A minibinder for a fungal SPX domain

The surface this binder covered was a long, mostly helical face of an SPX domain-containing protein from leotiomyceta, where leucines, isoleucines and valines lay among charged and polar side chains.

The target sequence: MKFGEQLRSSMIKDYFWHYIAYEDLKDALKTEYVTEPTPANPKPDRKPWTEADERRFVALLESELDKVATFQSLKSKEIIQRIKASEQEVNHVVARLEIPASDSRRAAERPTDEDFLLLEADLSDIIADVHDLAKFTQLNYTGFQKIIKKHDVSLLGVSWVSALTSHRNKQGGI

The starting binder, 69 residues long: MTKAELLKVYIRLISSAFDFILWFIDNNDDDDDDDDDDDDGYIVILIFIVSLAEQVLDFLKELREDARE

The two are predicted to dock like this:
Amino acid sequence: MKFGEQLRSSMIKDYFWHYIAYEDLKDALKTEYVTEPTPANPKPDRKPWTEADERRFVALLESELDKVATFQSLKSKEIIQRIKASEQEVNHVVARLEIPASDSRRAAERPTDEDFLLLEADLSDIIADVHDLAKFTQLNYTGFQKIIKKHDVSLLGVSWVSALTSHRNKQGGI
Amino acid sequence: MTKAELLKVYIRLISSAFDFILWFIDNNDDDDDDDDDDDDGYIVILIFIVSLAEQVLDFLKELREDARE
């Protein structure tokens, strides 16, 4: 199965706009036609790949990497806030659970079924979102690996994968 | 350790694991290598968090049943 089909069928629909724009990156690896397509010649030759084309593609790729990383960070921050709120509520519910059932003056302070059920619902939603974030991460990284490989094959031995990887690895290096 | 104490420990562990992931995401641009292994580690930690959260959910259900009695 082609990866573009796998991505469309497997993506988390609520995250649709945050996924790698795989088809757009594939299209960016195509140069313009040497001559205008006609009914008689619908697929003419394409112009050769230039240094300007490479710079444009690298800029697009970096923009997509930033887009995906930004969403990962935003979603992770949202999830951790929900986890910390759940931790506080667990502490409150557990403290109220220690009130003896025999203490009639404090009976109204004991936790109810609703207190537990709200926590259980919140955690179930967190579990689903963490699972979705893991799936989102896996699909996007596979997409970036595929597009980088396609770039290298299209350029017949130019090692832009090595240059792109070295750029990312060396930014924090001293 | 009581069920309530285990519950508090487990949910704190989840919070700490997520803080660690968030720190790595925010600081990944400095010195980390761009290996596929780094990406696998992130996903493995997320799956581990799911497993812990499922245990916390089970503990909550048990405490709710115990409180009804």
């Amino acid at each position: 199965m082609k990866f573009g089909e796998q991505l469309r069928s497997s993506m988390i629909k609520d995250y649709f706009w945050h996924y790698i724009a795989y088809e757009d990156l594939k299209d960016a690896l195509k140069t313009e036609y040497v001559t205008e397509p006609t009914p008689a010649n619908p697929k003419p030759d394409r112009k050769p790949w230039t240094e300007a084309d490479e710079r444009r593609f690298v800029a697009l790729l970096e923009s997509e990497l930033d887009k995906v990383a930004t969403f990962q960070s935003l979603k992770s921050k949202e999830i951790i806030q929900r986890i910390k709120a759940s931790e506080q509520e667990v502490n409150h519910v557990v403290a109220r659970l220690e009130i003896p059932a025999s203490d009639s003056r404090r009976a109204a302070e004991r936790p109810t079924d609703e207190d537990f059920l709200l926590l259980e619902a919140d955690l179930s939603d967190i579990i689903a979102d963490v699972h979705d974030l893991a799936k989102f991460t896996q699909l996007n990284y596979t997409g970036f690996q595929k597009i980088i490989k396609k770039h290298d094959v299209s350029l017949l031995g130019v090692s832009w994968v090595s240059a792109l990887t070295s750029h990312r690895n060396k930014q924090g290096g001293i | 350790m009581t069920k309530a104490e285990l519950l508090k420990v487990y949910i704190r562990l989840i919070s700490s694991a997520f803080d660690f992931i968030l720190w790595f995401i925010d600081n990944n641009d400095d010195d980390d290598d761009d290996d596929d292994d780094d990406d696998d580690g992130y996903i493995v930690i997320l799956i581990f968090i799911v497993s812990l959260a499922e245990q916390v959910l089970d503990f909550l259900k048990e405490l709710r049943e115990d409180a009804r009695e």

The binder's first helix ran along the target from S73 to V94, and its second from D113 to Y141. Every structure and every shift in binding described here was computed, and none was checked by experiment. Each design made one or two swaps in the best binder so far, which we'll call the reference.

1. We begin with I21→F/D35→P, in the first helix and a loop, where neither original residue had a steady hold on the target. This design outperformed the start in silico and became the reference. F21 grazed target Q72, S76 and L133, while P35 made no lasting contact. The ring may have filled spare room, or the proline stiffened the loop.

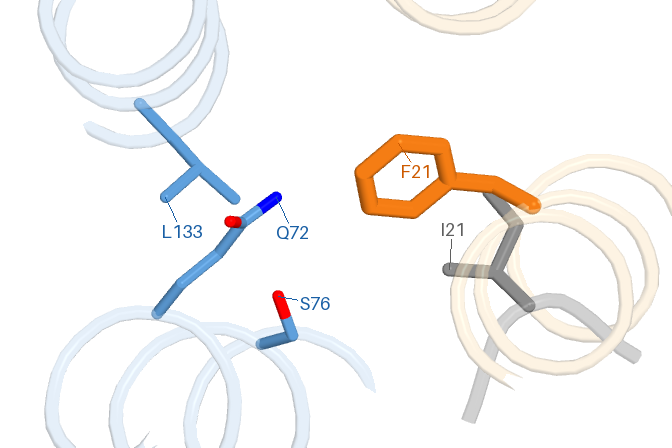
I21→F, with the old side chain in gray, the new in orange, and target Q72, S76 and L133 in blue. In every panel, a dashed line is a polar contact in that particular model; the discussion ignores those that don't recur across predictions.

2. Next came F18→M/F59→L. F18 had rested against target S76, I79, I80 and I83; F59, in the second helix, had no regular partner. The predicted effect was positive, and both swaps were kept. M18 met the same residues, L59 stayed uninvolved, and binder L22 gained contact with target S73 and K77. Flexible methionine perhaps let the helix settle, though neither swap was tested alone.

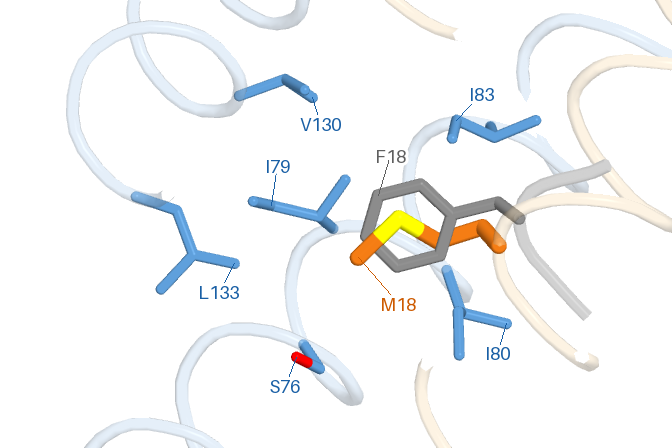
F18→M among target S76, I79, I80 and I83.

3. D30→N/L60→Y changed a loop residue without steady target contacts and a second-helix leucine lying against target L119, E120 and L123. The design underperformed the reference in silico. Y60 additionally reached target V93 and F116, but binder L63 lost F116, so the ring may have crowded its neighbor.

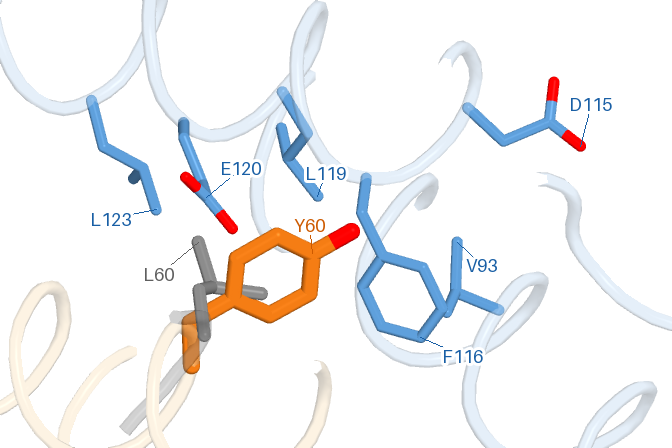
L60→Y with target V93, F116, L119, E120 and L123.

4. In Y42→F/E54→K, both on the second helix, the old residues touched target T137 and I127, respectively. Predicted binding hardly moved, and the reference stood. Both contacts survived, suggesting that neither the hydroxyl nor the negative charge was essential.

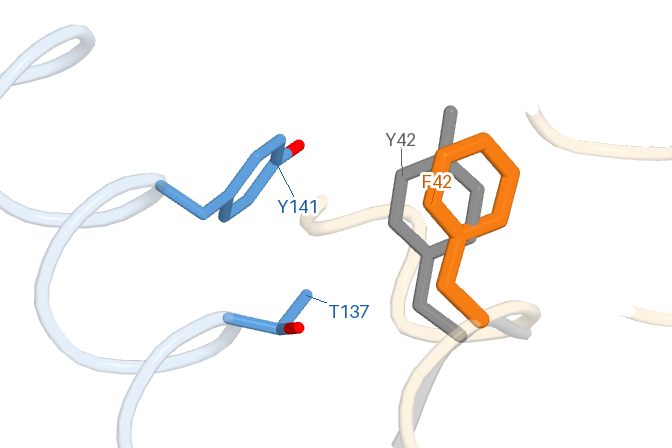
Y42→F beside target T137 and Y141.

5. At the end of that helix, R68→K replaced an arginine paired with target D113. The predicted effect was neutral, and the swap was set aside. Lysine formed the same salt bridge, presumably standing in for arginine.

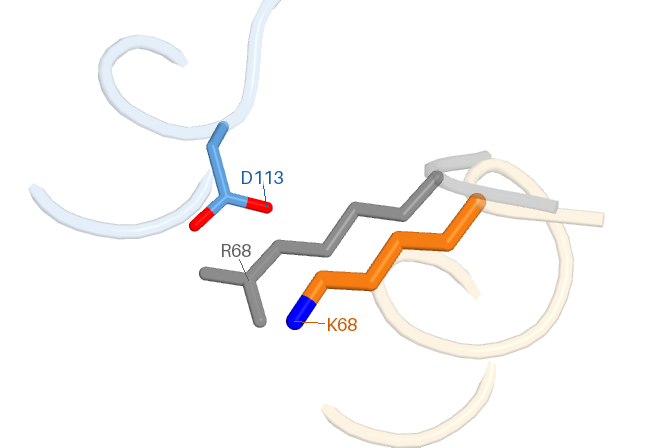
R68→K opposite target D113.

6. Now take I25→V/L63→E. I25 met target Q72 from the first helix, and L63 met target L97 and F116 from the second. By the model, this design was less likely to bind. V25 only brushed Q72, and binder L7 lost target V90. E63 kept leucine's partners, but a charge against such oily groups was probably costly.

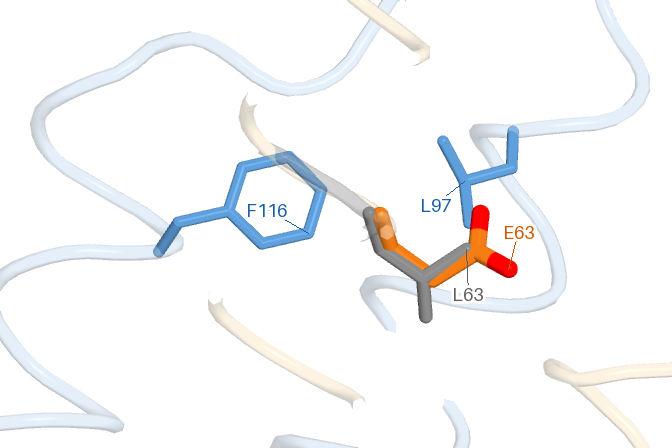
L63→E against target L97 and F116.

7. D19→N removed the charge from a first-helix residue that formed a salt bridge with target K84. The design ran level with the reference in silico and was not adopted. N19 gave up the bridge and leaned on target I80, apparently an even trade.

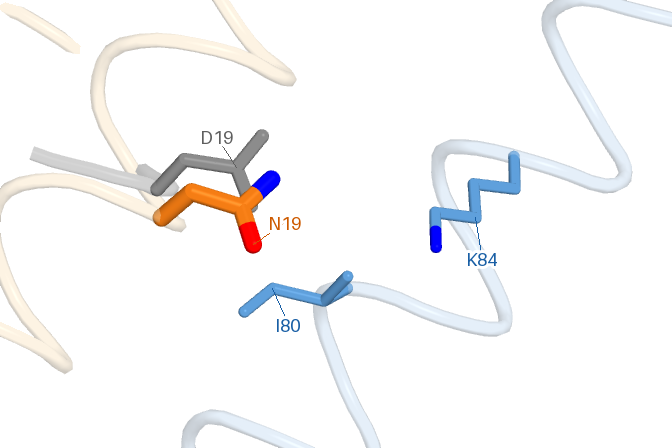
D19→N near target I80 and K84.

8. L60→K returned to the leucine nestled among target L119, E120 and L123. The predicted effect was strongly negative. The binder could not be placed reliably, so there were no new contacts to interpret. A plausible cause was the cost of burying a charge between the target's leucines.

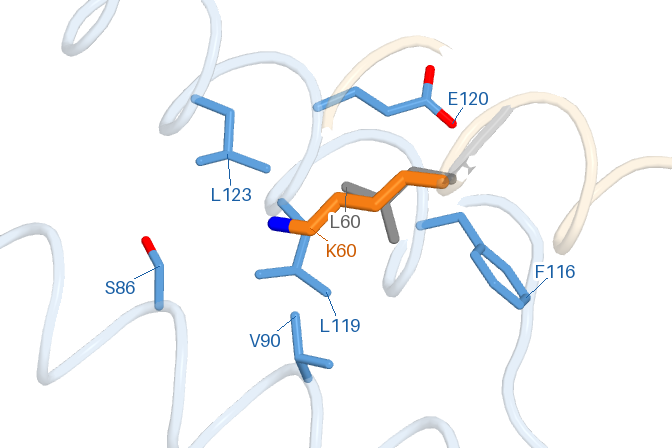
L60→K laid onto the earlier design's pose, with target L119, E120 and L123.

9. With R68→A, the arginine bridging to target D113 was cut back to a methyl group. By the model, binding was about as likely as before, and the reference stayed. Alanine had no steady partner, so this salt bridge seemed to contribute little.

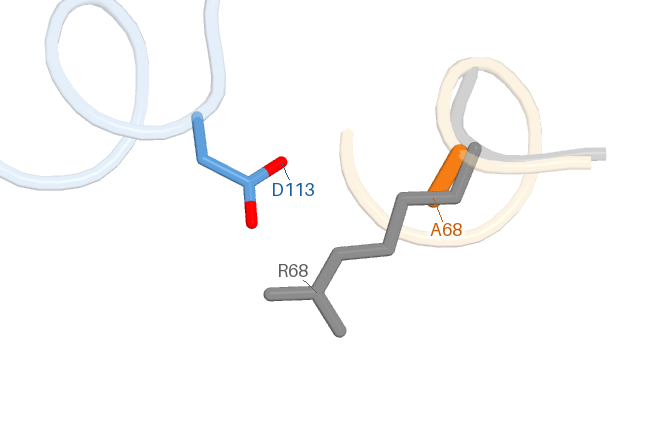
R68→A and target D113.

10. K61→H/L63→V altered a second-helix lysine that skimmed target E120 and the leucine touching target L97 and F116. In silico, the pair underperformed. H61 still skimmed E120, V63 retained only F116, and binder R64 lost its packing against target D113. Valine may have been too short, although histidine could have shared the blame.

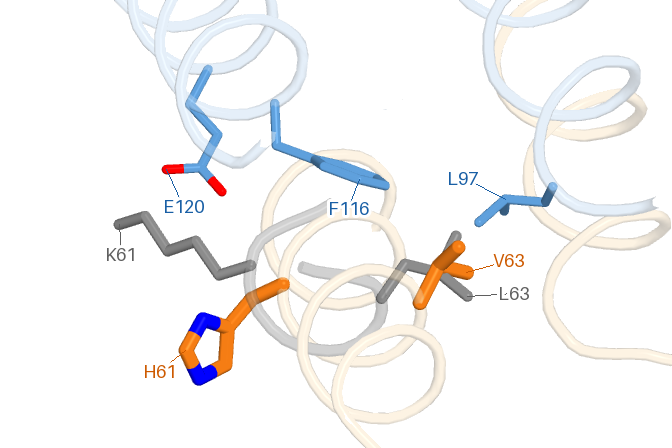
K61→H/L63→V with target L97, F116 and E120.

11. L7→E/I25→V changed both ends of the first helix, where L7 touched target V90 and I25 touched target Q72. The model made this design far less likely to bind. Neither new residue held a contact, the binder shifted, and its A4 and L22 lost target V94 and S73, respectively. Weakening two hydrophobic footholds at once probably loosened the helix.

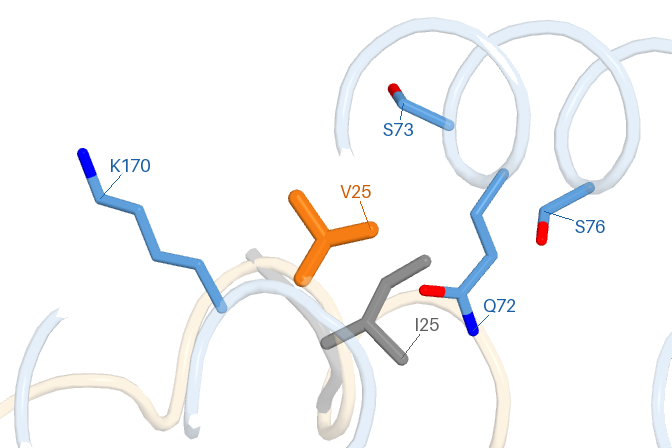
I25→V near target Q72, S73 and S76.

12. D26→E lengthened an acidic side chain, late in the first helix, that had only just reached target S73. It outperformed the reference in silico and was carried forward. E26 made a hydrogen bond to target S73 and a salt bridge with target K77. One extra methylene apparently brought the same charge within range of both.

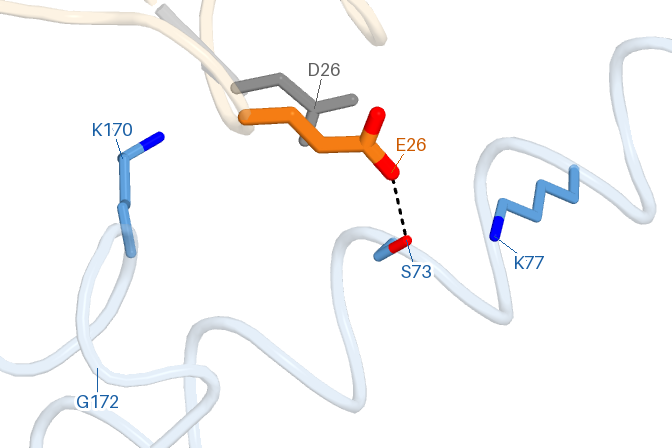
D26→E with target S73 and K77.

13. L63→Y/A67→Y replaced two second-helix residues that both lay against target F116. The predicted effect was negative, and large. Yet both tyrosines touched target L97 and F116, and Y67 hydrogen-bonded to target R110 and the backbone of P111. These added contacts did not explain the loss; two bulky rings may have strained the fit.

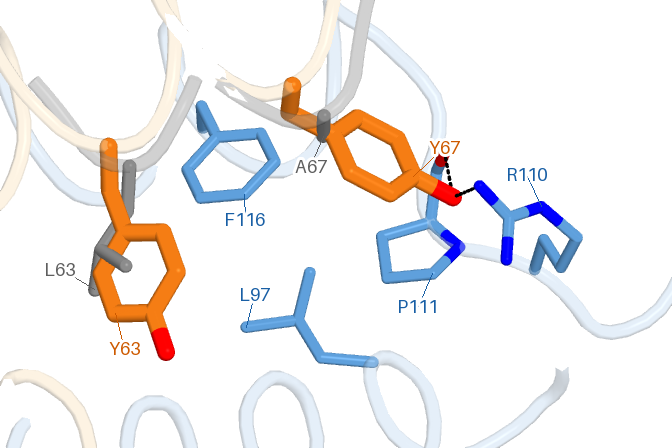
L63→Y/A67→Y among target L97, R110, P111 and F116.

14. In L57→D/L63→V, the outgoing second-helix leucines touched target E120 and F116, respectively. This design underperformed by a wide margin in silico. D57 sat against target I127, and V63 stayed on F116. The fall exceeded that of design 10, which also carried V63, hinting that aspartate was poorly suited between the target's oily I127 and acidic E120.

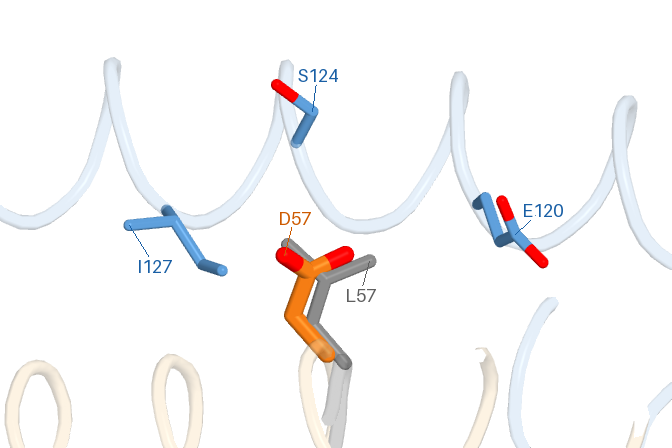
L57→D beside target E120, S124 and I127.

15. A4→L/L63→Q involved a first-helix alanine on target V94 and, again, the leucine on target F116. Binding became much less likely, by the model. L4 added target L97, and Q63 remained against F116, so the contacts gave no clear explanation. Extra bulk at position 4, a polar amide at 63, or both could have been responsible.

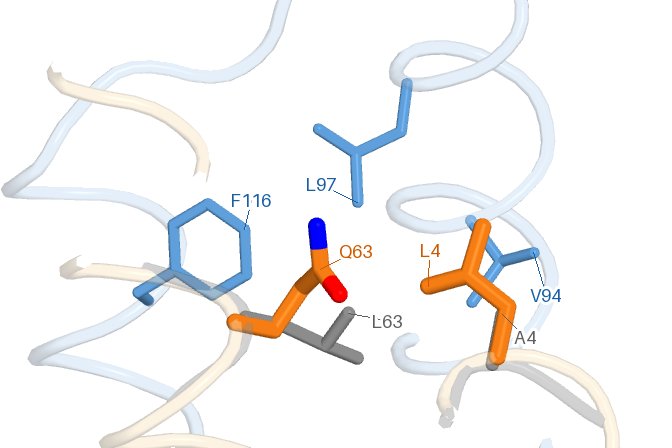
A4→L/L63→Q with target V94, L97 and F116.

16. D19→Q revisited the aspartate paired with target K84. The predicted effect was positive, making this the new reference. Q19 exchanged the salt bridge for contact with target I80. Asparagine had done likewise without benefit, so glutamine's longer chain perhaps fitted I80 better, though the binder had also acquired E26 in between.

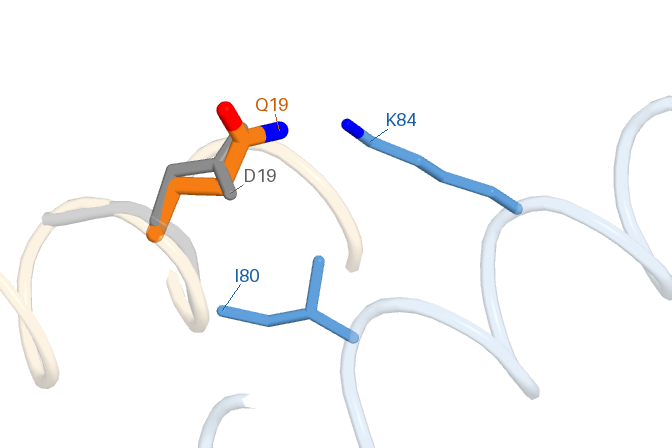
D19→Q near target I80 and K84.

17. L22→G removed a first-helix side chain that spanned target S73, S76, K77 and I80. The design underperformed in silico. Glycine retained just a faint touch on S76, and binder V56 and A67 lost target L123 and F116. Lost packing and glycine's weak preference for helices were both likely causes.

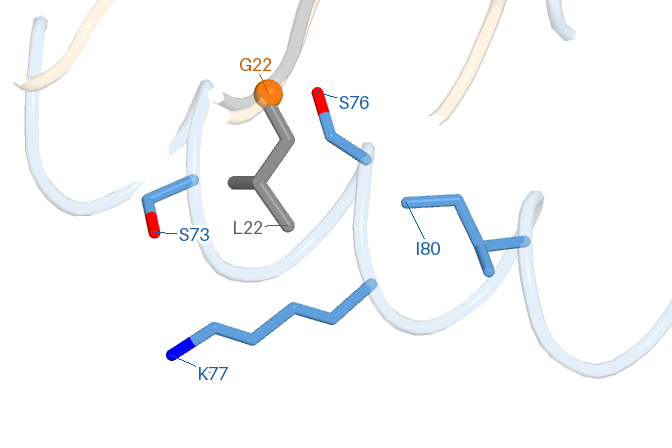
L22→G facing target S73, S76, K77 and I80.

18. N28→P/D39→H changed a loop residue with no stable partner and a second-helix aspartate against target Y141. By the model, the design was more likely to bind, and both swaps were retained. P28 made no steady contact, H39 stayed on Y141, and binder I25 and I43 picked up target A69 and T137. Histidine may have suited the aromatic neighbor better, or proline may have steadied the loop.

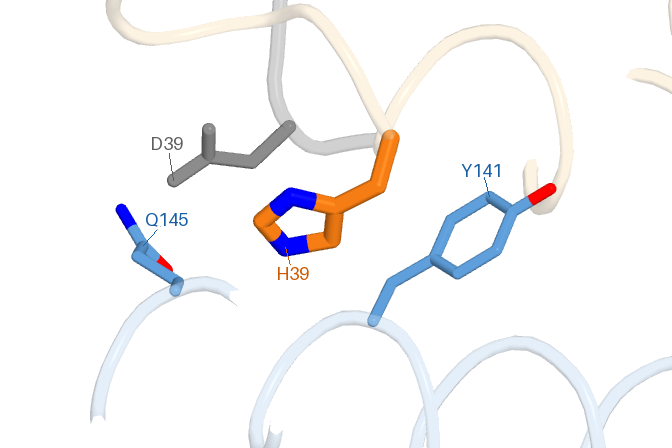
D39→H beside target Y141 and Q145.

That last design was the best overall. It carried F18→M/D19→Q/I21→F/D26→E/N28→P/D35→P/D39→H/F59→L and far outperformed the start in silico, with a confidently predicted interface.

Its sequence: MTKAELLKVYIRLISSAMQFFLWFIENPDDDDDDPDDDHDGYIVILIFIVSLAEQVLDLLKELREDARE

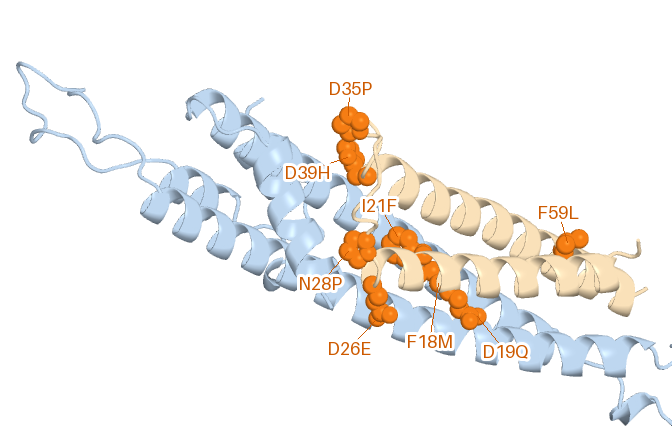
The final complex, with the target pale blue, the binder pale orange, and side chains changed from the start as orange spheres.

So what did this target want? The predictions favored two helices with largely hydrophobic faces: binder L7, I11, I14, M18, F21, L22 and I25 on one, and L46, V50, L57, L60 and L63 on the other. Single swaps supported keeping leucine at 22 and 60. They also favored longer polar side chains at two places: glutamate at 26, reaching target S73 and K77, and glutamine at 19, against target I80. M18, F21, H39 and the loop prolines were favored only as members of paired swaps. Binder R64 bridged to target E120 but was never varied, while the bridge from R68 appeared dispensable.

The predictions argued against lysine at 60 and glycine at 22. With the caution that paired swaps require, they also disfavored acids at 7 and 57, tyrosines at 60, 63 and 67, and every replacement tried for L63. Near target F116, they preferred medium-sized hydrophobic side chains, even when larger ones touched more of the target.